Scientist: A phenylalanine on one of the target's strands stands out at this site, with an arginine close by. The target is the molybdopterin synthase sulfur carrier subunit from Nitrososphaerota.

Target sequence: MKVTVKAFATLRNVFNGRAIVELNLPEGASLEDLIKRLEERFGFEIRSPKSGELDPTIKILINGREAIYLDGLKTRLKDGDVIAFIPPVGGG

Starting minibinder: PPPSREELRRMALSYVRIFRALYARSVAAEDSDDEEEKREAEEDVVDFTLMMLAAFARYLGKDDPLYRRFVRIVQSETDPEVQRLIAAALARQ

Structure prediction before any mutation:
Amino acid sequence: MKVTVKAFATLRNVFNGRAIVELNLPEGASLEDLIKRLEERFGFEIRSPKSGELDPTIKILINGREAIYLDGLKTRLKDGDVIAFIPPVGGG
Amino acid sequence: PPPSREELRRMALSYVRIFRALYARSVAAEDSDDEEEKREAEEDVVDFTLMMLAAFARYLGKDDPLYRRFVRIVQSETDPEVQRLIAAALARQ
């Protein structure tokens, strides 16, 4: 299955200046599987190395819904999903 | 399961906060000598806005008051150049 990752603001630097990355994942892959693939490819650390938990300062949206309101890292992805990574925003 | 009305309201508030921060970054970037920084900041505003509008259309429909309220906020809080970019992108959908 193919998914689209969008990186906003300072997170573009982690993706080598790319705002958009397309990835092929096995059918039934989770958000965690996607994150591992991104960390391997770009050296990007989204999860805490000690706990393996999501960094709460980075907001992750799956088709506009925050992953924290779904199943978090266990959220299953579908072909054509758009996953957005948004760093902490000022004033917020 | 589809998002509840309460989740959609919380999404709208979160979206407005992120939108305002991205727009403020784009305004600040206008003082930069870095043309790539200016372009990237503007692209972030447009891309985020389109993503949010698509999400609301997916879960609510274009006639929903939350959708309309978000469109009004974006139109009232952006300069005409950003508004034109958003309008052009929406017309392609």
């Amino acid at each position: 299955m193919k998914v689209t990752v969008k990186a906003f603001a300072t997170l573009r630097n982690v993706f080598n200046g790319r705002a958009i990355v397309e990835l092929n994942l096995p059918e039934g892959a989770s958000l965690e599987d996607l994150i591992k693939r991104l960390e391997e490819r770009f050296g990007f650390e989204i999860r805490s190395p000690k706990s393996g938990e999501l960094d709460p300062t980075i907001k992750i949206l799956i088709n506009g819904r925050e992953a924290i309101y779904l199943d978090g890292l266990k959220t299953r992805l579908k072909d054509g999903d758009v996953i957005a990574f948004i760093p902490p925003v000022g004033g917020g | 399961p589809p998002p509840s009305r309460e989740e959609l309201r919380r999404m709208a508030l979160s979206y407005v906060r992120i939108f305002r921060a991205l727009y403020a970054r784009s305004v600040a970037a206008e003082d930069s000598d870095d043309e790539e920084e200016k372009r990237e900041a503007e692209e972030d505003v447009v891309d985020f806005t389109l993503m949010m509008l698509a999400a609301f259309a997916r879960y609510l429909g274009k006639d929903d008051p939350l959708y309309r309220r978000f469109v009004r906020i974006v139109q009232s809080e952006t300069d005409p150049e950003v508004q034109r970019l958003i309008a052009a992108a929406l017309a392609r959908q």

How do they meet?

Colleague: Every structure and verdict on binding here is computed, with nothing measured. The binder's second helix lies across that phenylalanine, F8, and offers acidic side chains to the arginine, R12. Its first helix reaches target K59, E66 and V89, and both helices meet the target's N63–R65 loop.

Scientist: What does Y15F/F48P do to the binder?

Colleague: It ranks far lower, and no reliable bound arrangement emerges. Y15 loses the hydroxyl that bonded to the backbone of target G64. Proline replaces a ring resting against target F8 and I86, and probably distorts the second helix. The two effects cannot be separated.

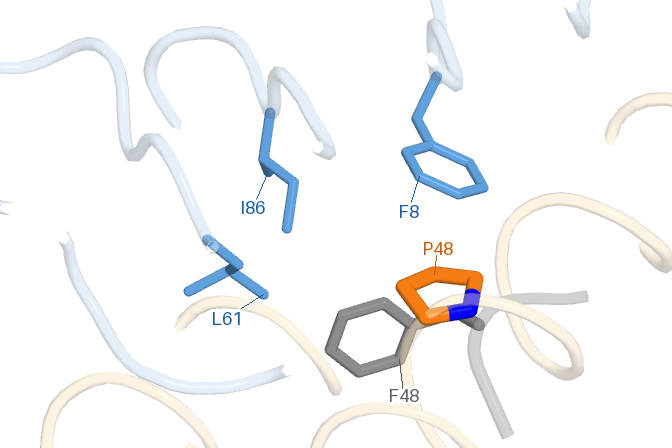
F48P near target F8, L61 and I86, with the old side chain gray, the new one orange and target residues blue. Dashes in these pictures mark polar contacts in a single prediction; the description keeps to bonds found in a majority of the models.

Scientist: And E40K, in the second helix?

Colleague: The ranking hardly moves. Lysine lies alongside target R12 as glutamate did, so charge seems to matter little here.

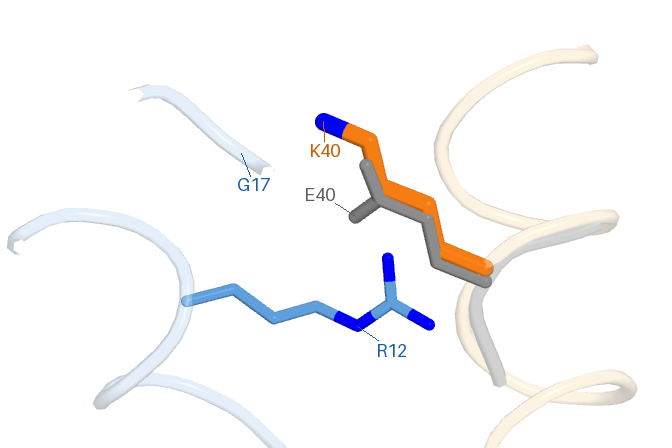
E40K with target R12 and G17.

Scientist: What about L22F, in the first helix?

Colleague: The calculation has no real preference. The ring meets target F8, which leucine only grazed, but binder R25 loses target A9, perhaps offsetting the gain.

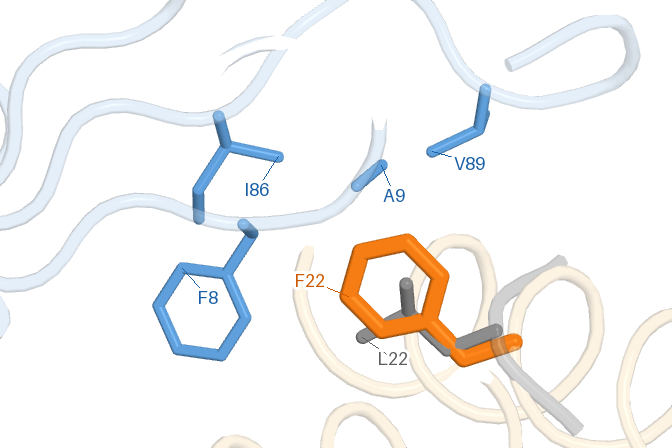
L22F with target F8, A9, I86 and V89.

Scientist: How does D44K fare?

Colleague: It is expected to hurt. Aspartate touched target F8, hydrogen-bonded to the A9 backbone and formed a salt bridge with R12. Lysine gives these up and puts a positive charge beside that arginine. Binder E43 loses its bridge too, and a new one from E40 apparently cannot compensate.

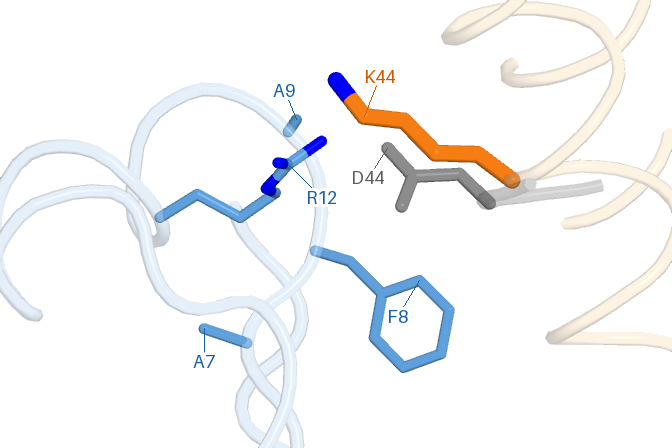
D44K with target A7, F8, A9 and R12.

Scientist: What happens with M51L?

Colleague: This variant ranks higher and becomes the current lead. Methionine reached target F8 and A84 from the second helix, while leucine keeps only F8. A less flexible side chain may settle more easily there, though the contacts alone don't explain the gain.

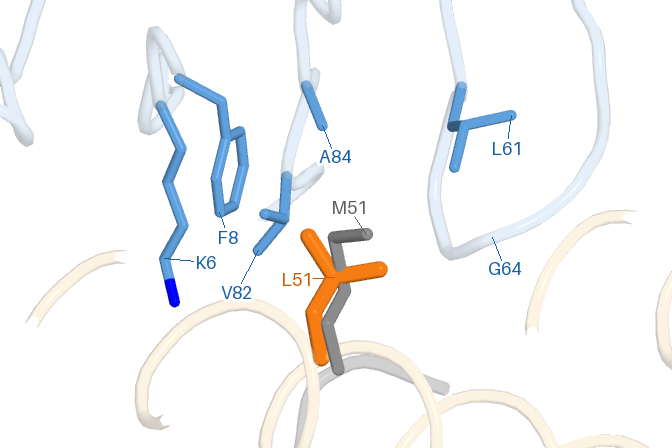
M51L with target K6, F8, L61, G64, V82 and A84.

Scientist: And adding S14L/D47S?

Colleague: The pair is expected to enhance affinity, and both join the current lead. In the first helix, serine only brushed target K59 and E66, whereas leucine nestles against both and against L61. S47 keeps aspartate's contact with target F8, without the charge. Binder M11 and I18 slip from target R65 and K59, respectively. Better nonpolar burial is plausible, but neither substitution can take sole credit.

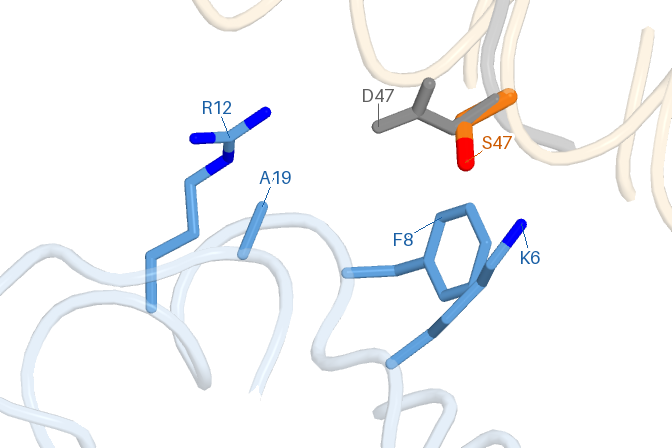
D47S with target K6, F8, R12 and A19.

Scientist: What does Y59W give?

Colleague: A variant inferior by the score. From the second helix, tyrosine hydrogen-bonded to the backbone of target N63 and leaned on N63 and R65. Tryptophan merely skims R65, and binder L51 loses target F8. The loop seems to suit tyrosine's shape and hydroxyl.

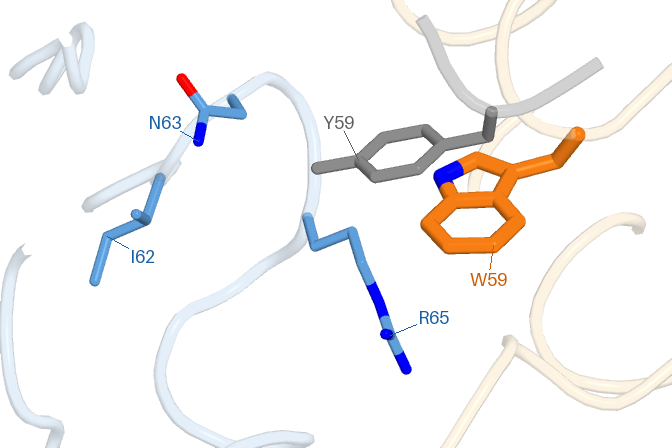
Y59W with target I62, N63 and R65.

Scientist: How about R25V/E40R?

Colleague: It ranks level with the current lead. Valine drops the first helix's contact between R25 and target A9, while R40 stays beside target R12. Both positions look tolerant, unless the effects cancel.

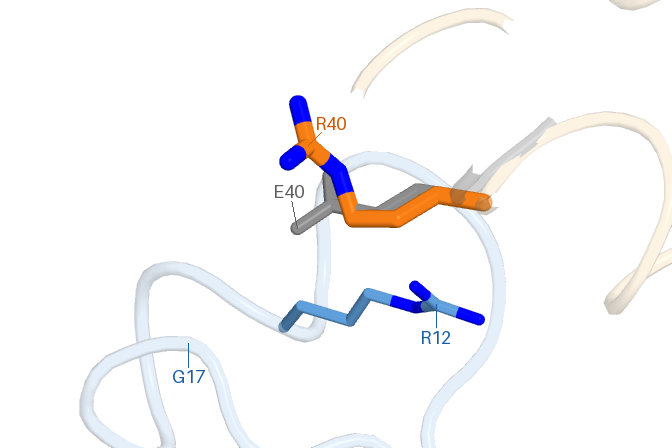
E40R with target R12 and G17.

Scientist: And E40Q/F48M?

Colleague: The calculation disfavors it. Q40 still meets target R12, and M48 still meets F8 and I86, but binder L51 loses F8. Since position 40 has accepted other residues, I suspect the missing aromatic ring, though this variant doesn't isolate it.

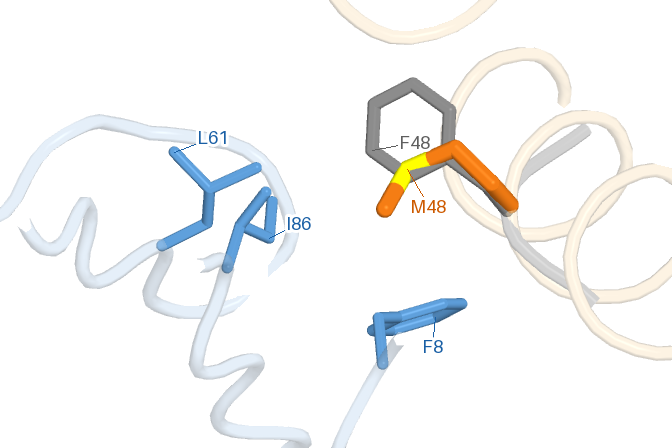
F48M with target F8, L61 and I86.

Scientist: What comes of M52Q, in the second helix?

Colleague: No appreciable change by the score. Methionine was only just touching target L61 and G64, and glutamine hydrogen-bonds to the G64 backbone. That bond may only repay the cost of taking an amide out of water.

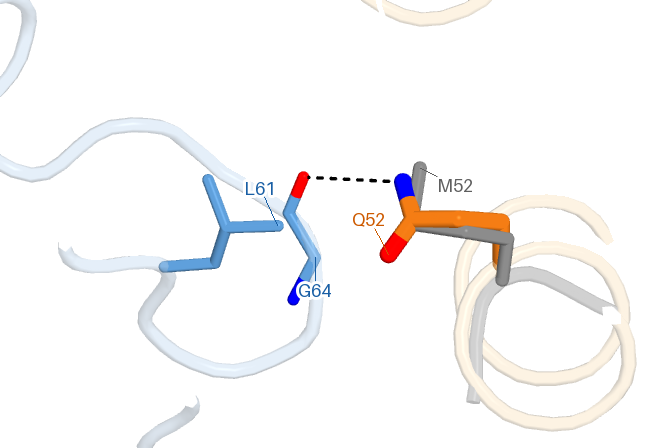
M52Q with target L61 and G64.

Scientist: And A55K, a helical turn along?

Colleague: That is expected to reduce affinity. Lysine presses against target N63 and G64, which alanine scarcely reached. Binder L51 and M52 pick up target V82 and L61, but S47 and L51 lose F8, and R58 loses N63. The long side chain seems to shift the helix.

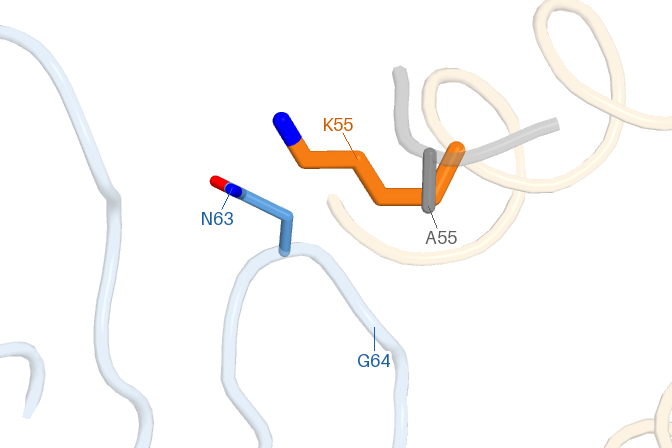
A55K with target N63 and G64.

Scientist: What about P3E, near the binder's N-terminus?

Colleague: The ranking is essentially unchanged. Proline rested on target R65, and glutamate makes only glancing contact, with no salt bridge. Binder P2 and M11 move against R65 and may cover the loss.

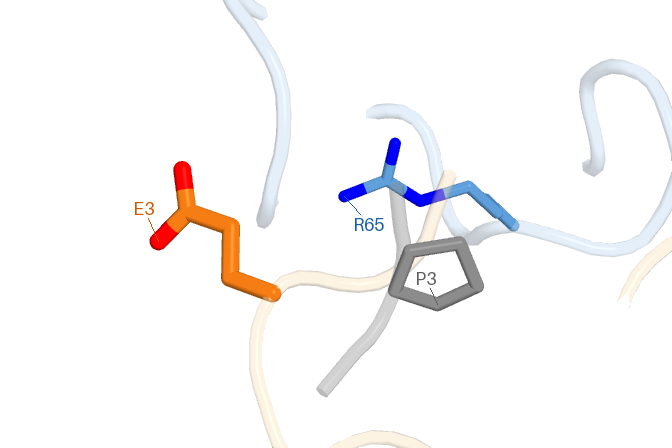
P3E with target R65.

Scientist: What if L51M restores the methionine?

Colleague: It ranks about the same, so leucine stays. Methionine trades target F8 for V82 and A84, and binder S47 gains a hydrogen bond to target K6. Leucine's earlier advantage may depend on neighbors such as position 47, which has since changed.

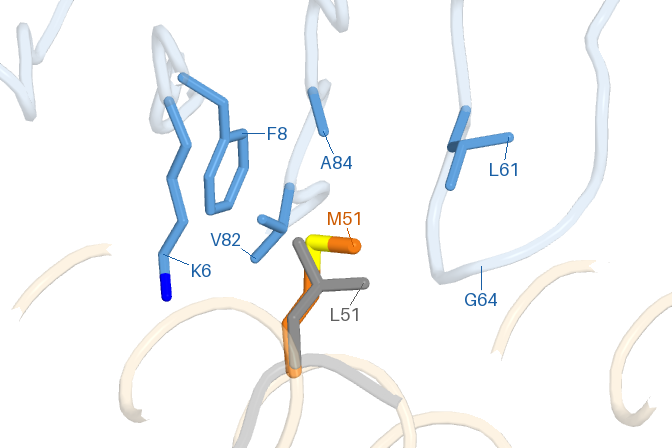
L51M with target K6, F8, L61, G64, V82 and A84.

Scientist: And A21G, in the first helix?

Colleague: The calculation favors it, so it enters the current lead. Alanine sat against target V89, while glycine only brushes V89 and G90. Glycine usually weakens a helix, and these contacts don't explain the gain. Removing the methyl might leave more room for the target's tail.

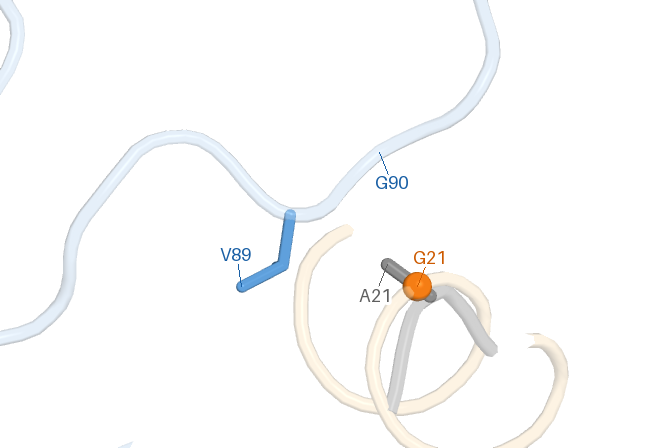
A21G with target V89 and G90.

Scientist: How does R58E compare?

Colleague: It ranks lower. Arginine stretched from the second helix to target N63, and the shorter, acidic glutamate finds no lasting partner. Either reach or charge could be responsible.

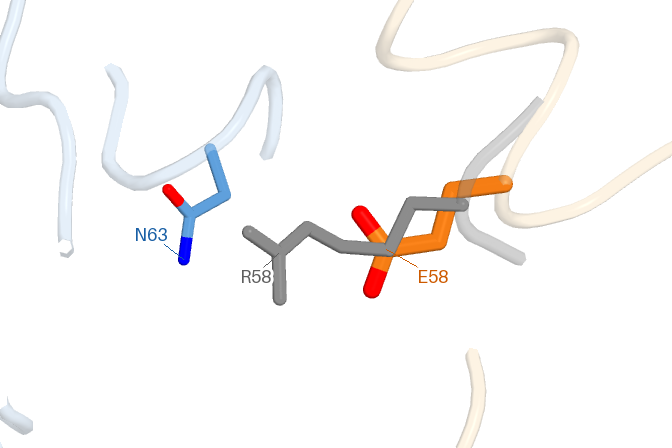
R58E with target N63.

Scientist: What does M11Q do in the first helix?

Colleague: It is expected to hurt. Methionine hovered near target G64 and R65, whereas glutamine lies against R65 and bonds to the E66 backbone. Binder Y15 also bonds to target G64, but L14 and F48 both lose target L61. The polar gains appear to cost more valuable hydrophobic contact.

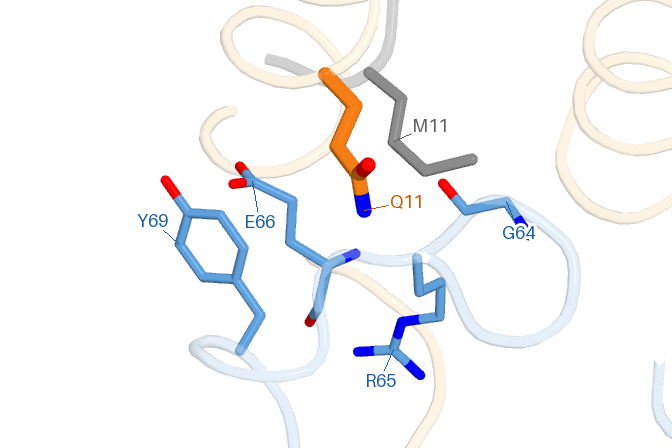
M11Q with target G64, R65, E66 and Y69.

Scientist: And E43L, in the second helix?

Colleague: By the score, it is inferior. Glutamate's salt bridge to target R12 disappears, and leucine makes no stable contact in its place. Binder E40 loses its backbone bond to R12, and L14 and F48 leave target L61. This suggests the charge pair helps seat the binder.

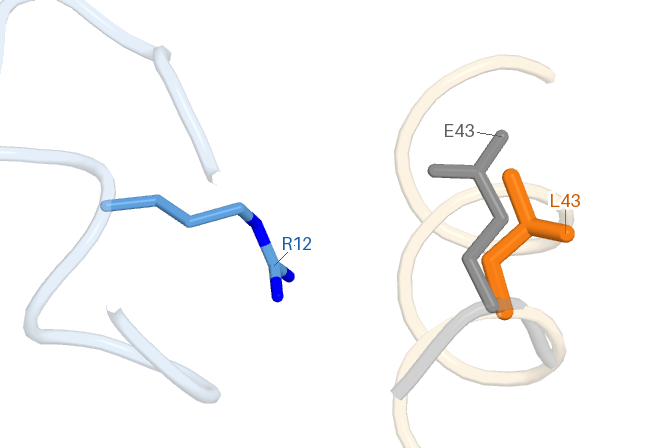
E43L with target R12.

Scientist: What about M11Q/E40K together?

Colleague: The combination is disfavored by the calculation. Q11 only skirts target G64, R65, E66 and Y69, and K40 stays beside R12 without the backbone bond. Binder L14 and F48 again lose target L61, as with M11Q alone, making glutamine the likelier cause.

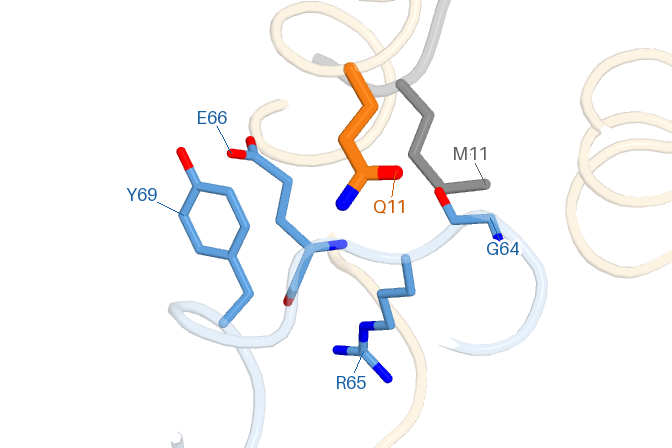
M11Q with target G64, R65, E66 and Y69.

Scientist: And R25K/A55Q?

Colleague: That ranks far lower. K25 only grazes target A9 and T10, where arginine had rested on A9 and V89. Q55 pushes against target N63 and G64, while binder S47 loses target F8 and L14 loses L61. The echo of A55K suggests crowding, but either substitution could contribute.

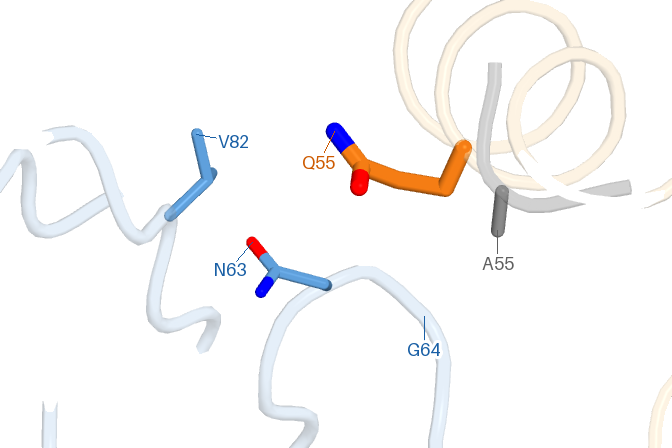
A55Q with target N63, G64 and V82.

Scientist: Which design is best overall?

Colleague: The one carrying S14L/A21G/D47S/M51L. It ranks far higher than the start, and its interface is predicted with confidence.

Final sequence: PPPSREELRRMALLYVRIFRGLYARSVAAEDSDDEEEKREAEEDVVSFTLLMLAAFARYLGKDDPLYRRFVRIVQSETDPEVQRLIAAALARQ

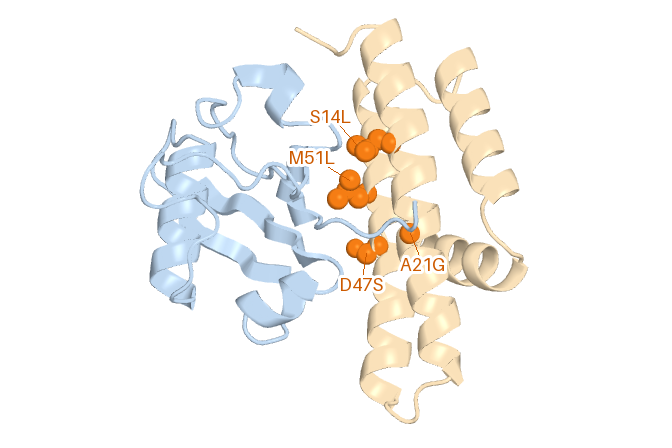
The final complex, with the target pale blue, the binder pale orange and side chains that differ from the start as orange spheres.

Scientist: So what does this target want from a binder?

Colleague: The predictions favor nonpolar cover for target F8, L61 and I86, supplied by binder F48, L14 and I18. Leucine at 14 is favored together with serine at 47, and either leucine or methionine then serves at 51. Target R12 calls for acidic side chains at binder 43 and 44, while position 40 is more permissive. The target's N63–R65 loop suits binder R58 and Y59, with E7 pairing with R65. Small residues are favored at binder 21, facing target V89, and at 55, facing N63 and G64.

The predictions argue against lysine at 44, leucine at 43, glutamate at 58, tryptophan at 59 and glutamine at 11. They also suggest avoiding long side chains at 55 and keeping the ring at 48. An extra hydrogen bond seems a poor trade when it pulls the binder off the target's hydrophobic patch.